# Side-chain edits in a minibinder against a DinB-like protein

The binder covered a mixed surface on a DinB-like domain-containing protein from Bacteroidota: a helix bearing acidic and aromatic side chains, flanked by loops with exposed hydrophobic residues.

Target sequence: MIREDLRNTIDLWTRDIEELSFEQLCKKPSPNSWSLGQVCMHLIDATHYFLEQAVICSSNNENSNEEMKPNAKIMFVDNEFPNERIEGPPSNSFTLQPKSKEEILSSFAKIKESIVHVERQVSNSTHEGKTKHPGLGYFSATEWLQFAEMHFRHHFRQRDRIMAFLKID

Starting binder, 78 residues: MLEELMAAVEEIFKKYDIPYSERMVRKLAEGAQEVMKEKGLSKEEAMEKLDKEYETGIGIRVWFGYGSDSDSSDSDDD

Predicted structure:
Amino acid sequence: MIREDLRNTIDLWTRDIEELSFEQLCKKPSPNSWSLGQVCMHLIDATHYFLEQAVICSSNNENSNEEMKPNAKIMFVDNEFPNERIEGPPSNSFTLQPKSKEEILSSFAKIKESIVHVERQVSNSTHEGKTKHPGLGYFSATEWLQFAEMHFRHHFRQRDRIMAFLKID
Amino acid sequence: MLEELMAAVEEIFKKYDIPYSERMVRKLAEGAQEVMKEKGLSKEEAMEKLDKEYETGIGIRVWFGYGSDSDSSDSDDD
Repeated sequence: MIREDLRNTIDLWTRDIEELSFEQLCKKPSPNSWSLGQVCMHLIDATHYFLEQAVICSSNNENSNEEMKPNAKIMFVDNEFPNERIEGPPSNSFTLQPKSKEEILSSFAKIKESIVHVERQVSNSTHEGKTKHPGLGYFSATEWLQFAEMHFRHHFRQRDRIMAFLKID
Repeated sequence: MLEELMAAVEEIFKKYDIPYSERMVRKLAEGAQEVMKEKGLSKEEAMEKLDKEYETGIGIRVWFGYGSDSDSSDSDDD
């Protein structure tokens, strides 16, 4: 199934989170860094947005002639976010910590259920609508789904750095 | 206070021409509320901080998967 990659990637995250305590999930490597829990909350919130966009694209033909920007086309062909050479934020201070470990785990499970429903809707639709990504131009339904999976994989290096910090500390 | 913060977040997104959902706005407003409590910031101070993140494009880059770790190297020349 073409959407099995996104679900498999979420399962990898779930296994790592299951091995950690809530205290470890909320521990920040530095005051200006996200905890692993905040990375997970970000992934959850962003993926809900991407899935919602895929549904919208499958519901009408608006913007069907629009395209993603040239640099985004390269990213989708490579099937990978650019290197971390893109300027990182000093801190995203508004990203919430999770309320519990169970919030993360249940949210990942809910996203996996939503992927099944969104995939079915996209596959059954004859609509070719697109919606705008604020930095990369217009995406189709399938491009939003591919983007969601690439986004999860992009954070693996961040996950690895935080987990290394947790083992040292 | 949450609805006032949500309205302020929406105004920032409109200012920078960023498409948004209610979920996105709510999560940022909740985060701002937490920061205001933790650091003793006013609504105006918190919204100025958020405005700066979107003026510089940093907030948009969060949706591309930036974390808060040290991805701080580089310029456009790289």

All structures and binding changes were computed, not measured. Each design was compared with the parent sequence, the best binder up to that point. Residues belong to the binder unless assigned to the target.

## Design 1: p.Tyr66Leu

As a result of p.Tyr66Leu, predicted affinity was neither gained nor lost. Loop residue Tyr66 had rested against target Ile86, whereas leucine met target Phe81 and Pro82 in a shifted pose. One hydrophobic contact apparently replaced another, and the edit was not kept.

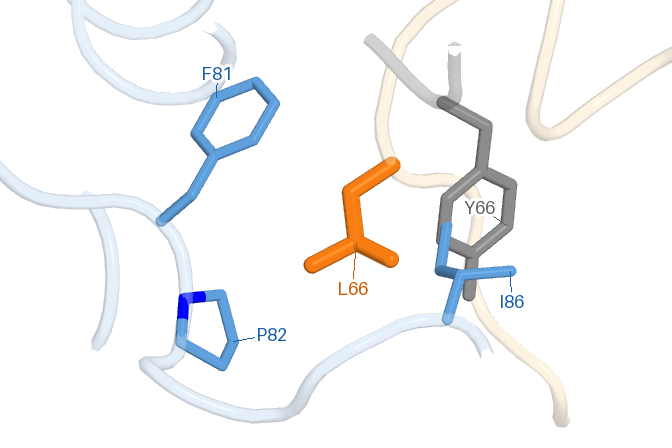
The p.Tyr66Leu site, with the old binder laid onto the new pose, the old side chain gray, the new one orange, and target Phe81, Pro82 and Ile86 blue. The close-ups each come from a single predicted structure, whose polar contacts are dashed; the text goes by what most predictions agree on, which may be fewer bonds.

## Design 2: p.Lys27Arg/p.Gly67Leu

Introducing p.Lys27Arg/p.Gly67Leu raised predicted affinity. In helix 2, Lys27 had simply lain against target Asp45, while arginine added a salt bridge to it. Loop residue Leu67 grazed target Gly135, where glycine had made no lasting contact. The charge pairing seemed the likelier cause, though neither edit was tested alone. Both entered the parent sequence.

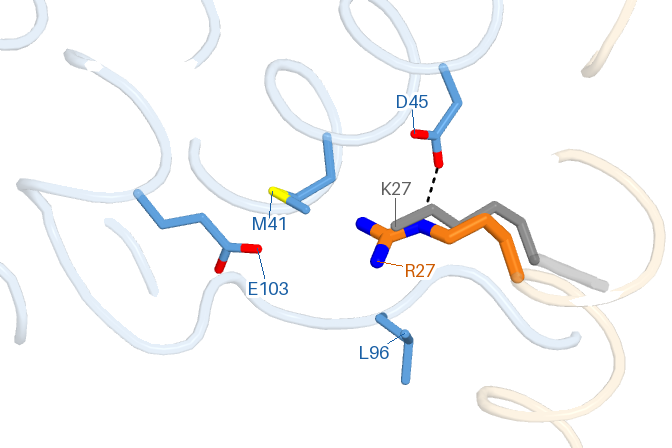
The p.Lys27Arg site with target Met41, Asp45 and Leu96.

## Design 3: p.Pro19Asn

Carrying p.Pro19Asn, the binder formed a stronger modelled interaction than the parent sequence. The loop proline had leaned on target Pro134. Asparagine instead hydrogen-bonded to target Gln53, to the backbone of target Lys132 and, through its own backbone, to target Tyr49. Nearby Ser21 gained a hydrogen bond to target Glu52. Proline lacks both a backbone NH and a polar side chain, which probably explained the difference. The edit was carried forward.

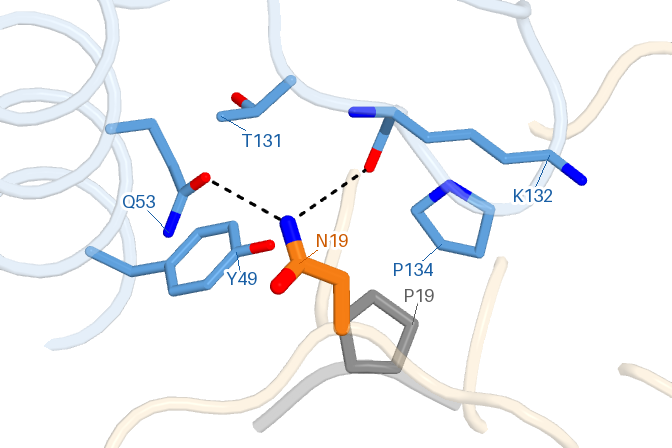
The p.Pro19Asn site with target Tyr49, Gln53, Lys132 and Pro134.

## Design 4: p.Gly31Phe

As a result of p.Gly31Phe, much predicted affinity was lost. Gly31 in helix 2 had only skimmed target Phe94 and Leu96, and phenylalanine pressed against both. The added contact did not explain the loss, although a bulky ring may have hindered the helix's close approach. Glycine stayed.

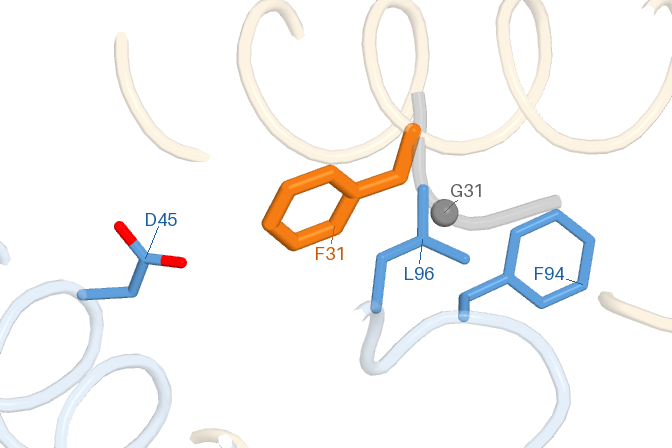
The p.Gly31Phe site with target Asp45, Phe94 and Leu96.

## Design 5: p.Arg27His/p.Ile60Met

Introducing p.Arg27His/p.Ile60Met sharply lowered computed affinity. Histidine hydrogen-bonded to target Asp45 and the backbone of target Leu96, but the salt bridge vanished, as did the Ser21 bond to target Glu52. In helix 4, methionine retained isoleucine's contact with target Pro134. A mostly neutral histidine plausibly suited the acidic patch poorly, though methionine could have contributed. Neither edit was kept.

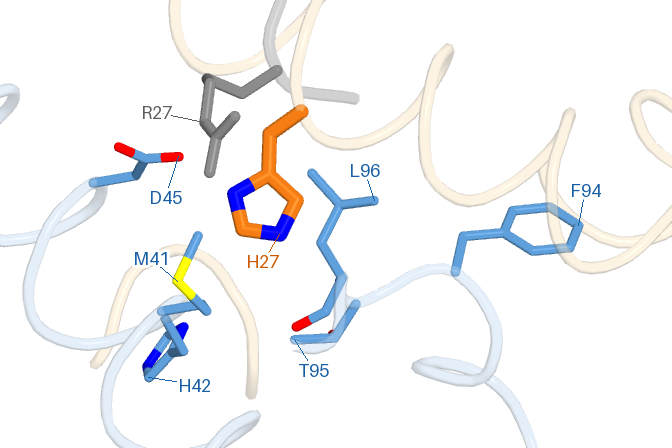
The p.Arg27His site with target Met41, Asp45, Thr95 and Leu96.

## Design 6: p.Arg27Asn/p.Gly31Tyr

With p.Arg27Asn/p.Gly31Tyr, the modelled interaction was far weaker than that of the parent sequence. Short, neutral Asn27 hardly reached target Asp45, and Arg23 also lost its salt bridge to that residue. Tyr31 lay against target Phe94 and Leu96, as phenylalanine had. Lost charge pairing and added bulk may both have mattered, and the pair was dropped.

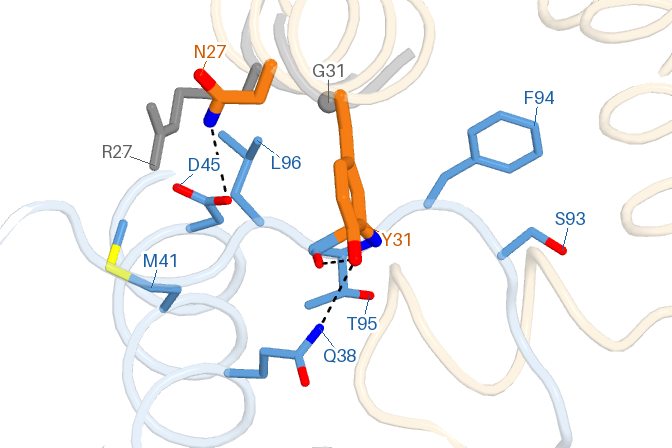
The p.Arg27Asn/p.Gly31Tyr sites with target Asp45, Phe94 and Leu96.

## Design 7: p.Glu22Lys/p.Tyr66Phe

The edits p.Glu22Lys/p.Tyr66Phe brought no clear gain or loss in predicted affinity. Position 22 in helix 2 made no lasting contact with either charge. The ring at position 66 moved from target Phe81, Pro82 and Glu84 to target Gly135 and Leu136, suggesting that this loop had comparable resting places. The parent sequence stood.

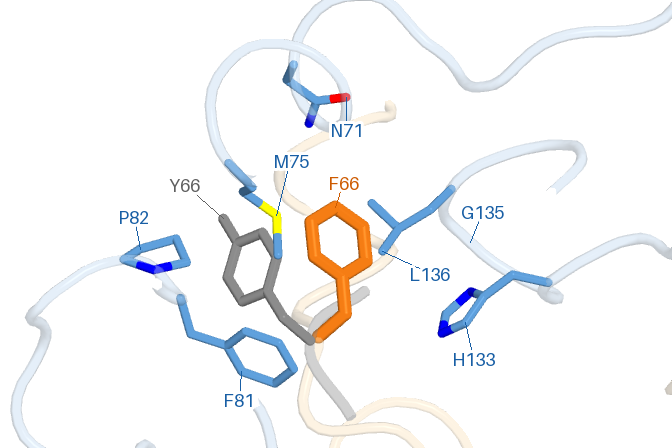
The p.Tyr66Phe site with target Phe81, Pro82, Gly135 and Leu136.

## Design 8: p.Ser21Tyr/p.Ala32Phe

Introducing p.Ser21Tyr/p.Ala32Phe greatly lowered expected affinity. Tyrosine traded serine's hydrogen bond to target Glu52 for packing and backbone hydrogen bonds along the target helix. In helix 2, Phe32 touched target Phe94 as alanine had. However, the pose shifted, separating Asn19 from target Gln53 and Leu50 from target Phe94. Either large ring might have unseated the binder, and neither was retained.

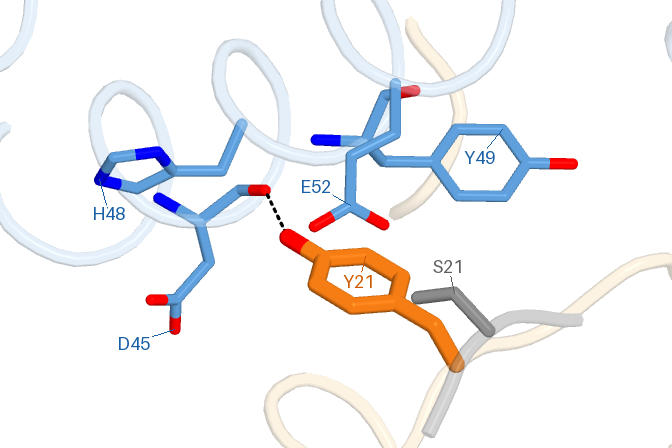
The p.Ser21Tyr site with target Asp45, His48, Tyr49 and Glu52.

## Design 9: p.Arg23Tyr

Carrying p.Arg23Tyr, the binder roughly matched the parent sequence in predicted strength. This helix 2 position still lay against target Asp45 and His48, with a hydrogen bond replacing its salt bridge to the aspartate. Its charge seemed dispensable, perhaps because Arg27 still paired with that acid. Arg23 remained.

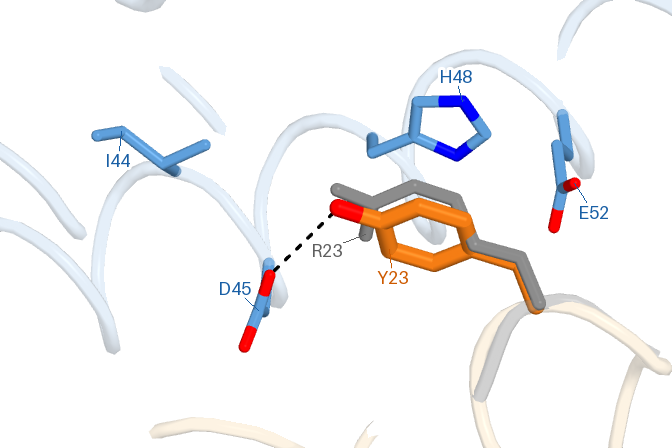
The p.Arg23Tyr site with target Asp45 and His48.

## Design 10: p.Leu50Ala

As a result of p.Leu50Ala, computed affinity was lost. This helix 3 position contacted target Phe94 before and after, and Leu28 and Glu53 closed in on the ring as the pose shifted. Alanine probably buried it less fully or gave the binder's core less support. Leucine stayed.

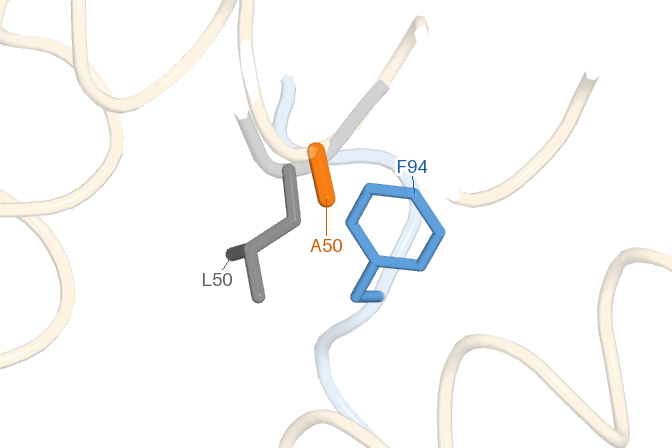
The p.Leu50Ala site with target Phe94.

## Design 11: p.Leu28Trp/p.Tyr66Trp

Introducing p.Leu28Trp/p.Tyr66Trp lowered predicted affinity. In helix 2, Trp28 pressed on target Phe94, which leucine had only brushed. Trp66 left the patch around target Phe81 for target His133 and Gly135. Since position 66 had tolerated other residues, crowding at position 28 was a plausible but unproven cause. Both edits were set aside.

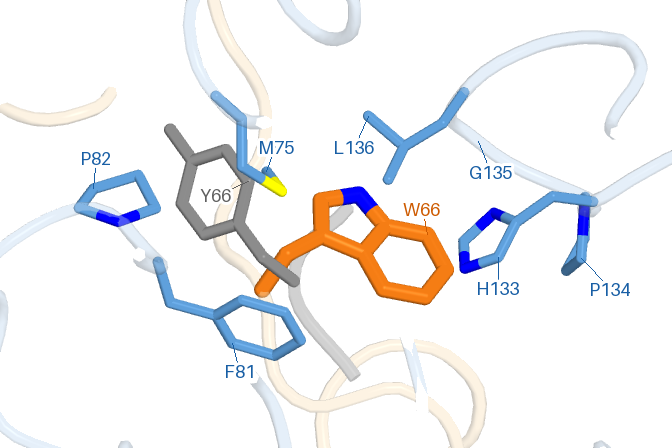
The p.Tyr66Trp site with target Phe81, Pro82, His133 and Gly135.

## Design 12: p.Ile18Leu/p.Asp74Tyr

With p.Ile18Leu/p.Asp74Tyr, the binder formed a weaker modelled interaction than the parent sequence. Loop residue Leu18 met target Pro134 more fully than isoleucine had, and the previously free tail position 74 skimmed target Glu87, Gly88 and Pro89. Asn19 lost its hydrogen bond to target Gln53, which may have outweighed these additions. Neither edit was kept.

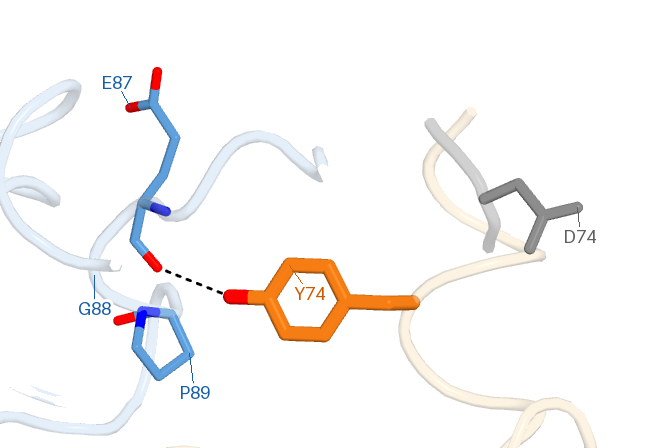
The p.Asp74Tyr site with target Glu87, Gly88 and Pro89, the old binder laid onto the new pose.

## Design 13: p.Ile58Leu/p.Ser73Lys

After p.Ile58Leu/p.Ser73Lys, expected affinity was about the same. Leu58 in helix 4 gave up isoleucine's contact with target Pro89, and tail position 73 remained without a steady partner. Asn19 also lost its bond to the backbone of target Lys132, so both contacts appeared expendable. The parent sequence was unchanged.

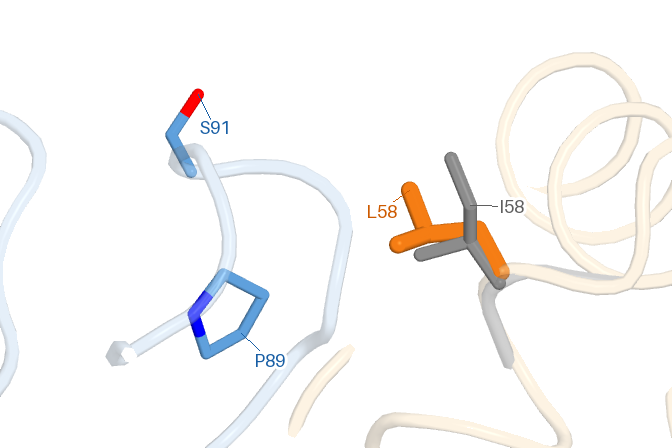
The p.Ile58Leu site with target Pro89 and Ser91.

## Design 14: p.Asn19Pro/p.Ser75Asp

Introducing p.Asn19Pro/p.Ser75Asp reduced computed affinity. Proline returned to target Pro134, and the hydrogen bonds of Asn19 and Ser21 disappeared. Tail position 75 had no stable contact in either form. This mirrored design 3 and pointed to proline as the cause. The pair was dropped.

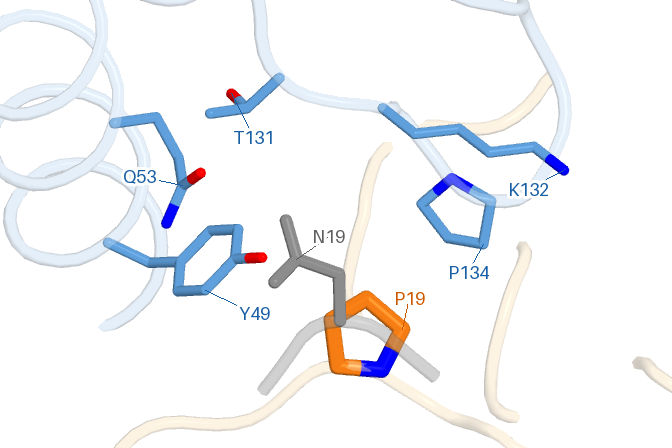
The p.Asn19Pro site with target Tyr49, Gln53, Lys132 and Pro134.

## Design 15: p.Asn19Asp/p.Glu34Tyr

Carrying p.Asn19Asp/p.Glu34Tyr, the binder was predicted to bind more weakly than the parent sequence. Asp19 kept its backbone bond to target Tyr49 but lost target Gln53 and Lys132, while Ser21 released target Glu52. Position 34 in helix 2 stayed on target Leu96. Unlike asparagine's amide, a carboxylate cannot donate hydrogen bonds, a likely cost that was not tested alone. Neither edit advanced.

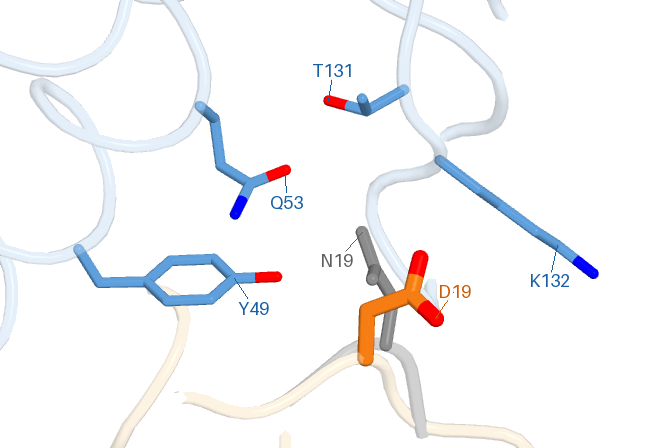
The p.Asn19Asp site with target Tyr49, Gln53 and Lys132.

## Design 16: p.Ser68Asp/p.Ser73Asp

As a result of p.Ser68Asp/p.Ser73Asp, predicted affinity was neither gained nor lost. Ser68 had grazed target Asn71, and aspartate added only glancing contacts with target Lys69, Gly135 and Leu136. Position 73 stayed unengaged. The tail's new charges probably remained solvated, and they were not carried forward.

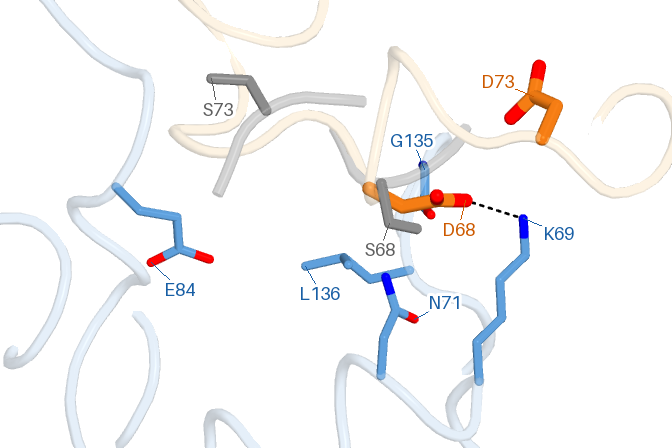
The p.Ser68Asp/p.Ser73Asp sites with target Lys69, Asn71, Gly135 and Leu136.

## Design 17: p.Trp63Phe/p.Ser72Glu

Introducing p.Trp63Phe/p.Ser72Glu raised predicted affinity. In helix 4, Trp63 had rested on target Asp45, whereas phenylalanine also reached target Ala46 and Tyr49. Met24 settled against target Tyr49 and Leu28 against target Phe94. Tail position 72 made no lasting contact before or after, so a closer fit of the smaller ring was the likelier explanation, though it was not isolated. Both edits were kept.

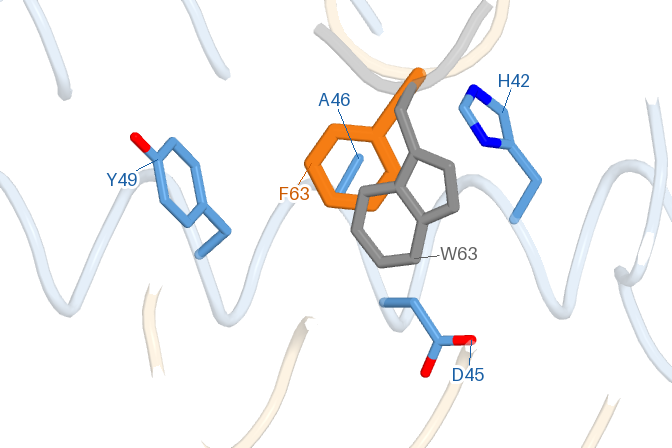
The p.Trp63Phe site with target His42, Asp45, Ala46 and Tyr49.

## What the predictions favored

Design 17 was the best overall, with far better predicted binding than the start. It carried p.Pro19Asn/p.Lys27Arg/p.Trp63Phe/p.Gly67Leu/p.Ser72Glu.

Final sequence: MLEELMAAVEEIFKKYDINYSERMVRRLAEGAQEVMKEKGLSKEEAMEKLDKEYETGIGIRVFFGYLSDSDESDSDDD

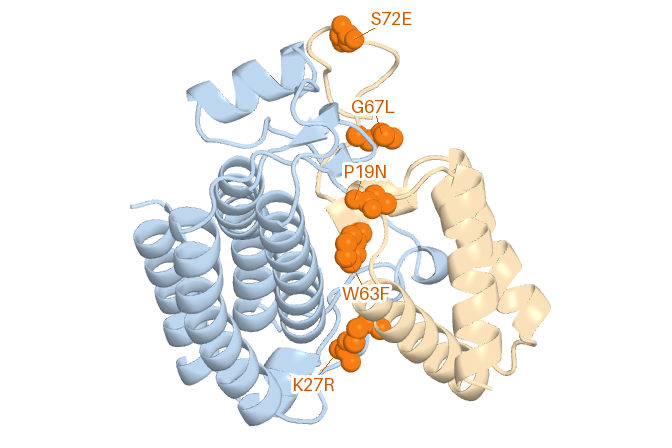
The whole final complex, with the target pale blue, the binder pale orange and side chains that differ from the start as orange spheres.

Along the target helix, the predictions favored well-matched polar groups: arginine at 27 for target Asp45, asparagine at 19 for target Tyr49 and Gln53, and a small serine at 21 for target Glu52. The best design placed phenylalanine rather than tryptophan at 63, while Ile60 and Phe64 covered target Pro134. Around target Phe94, the favored arrangement combined leucines at 28 and 50 with small residues at 31 and 32. Of these preferences, only those at 19, 31 and 50 rested on single edits.

Position 23 accepted tyrosine, position 66 accepted leucine or phenylalanine, and charge changes at 22, 68 and 73 appeared to matter little. The predictions argued against large rings near target Phe94, trimming Leu50, removing the positive charge at 27, and placing proline or aspartate at 19.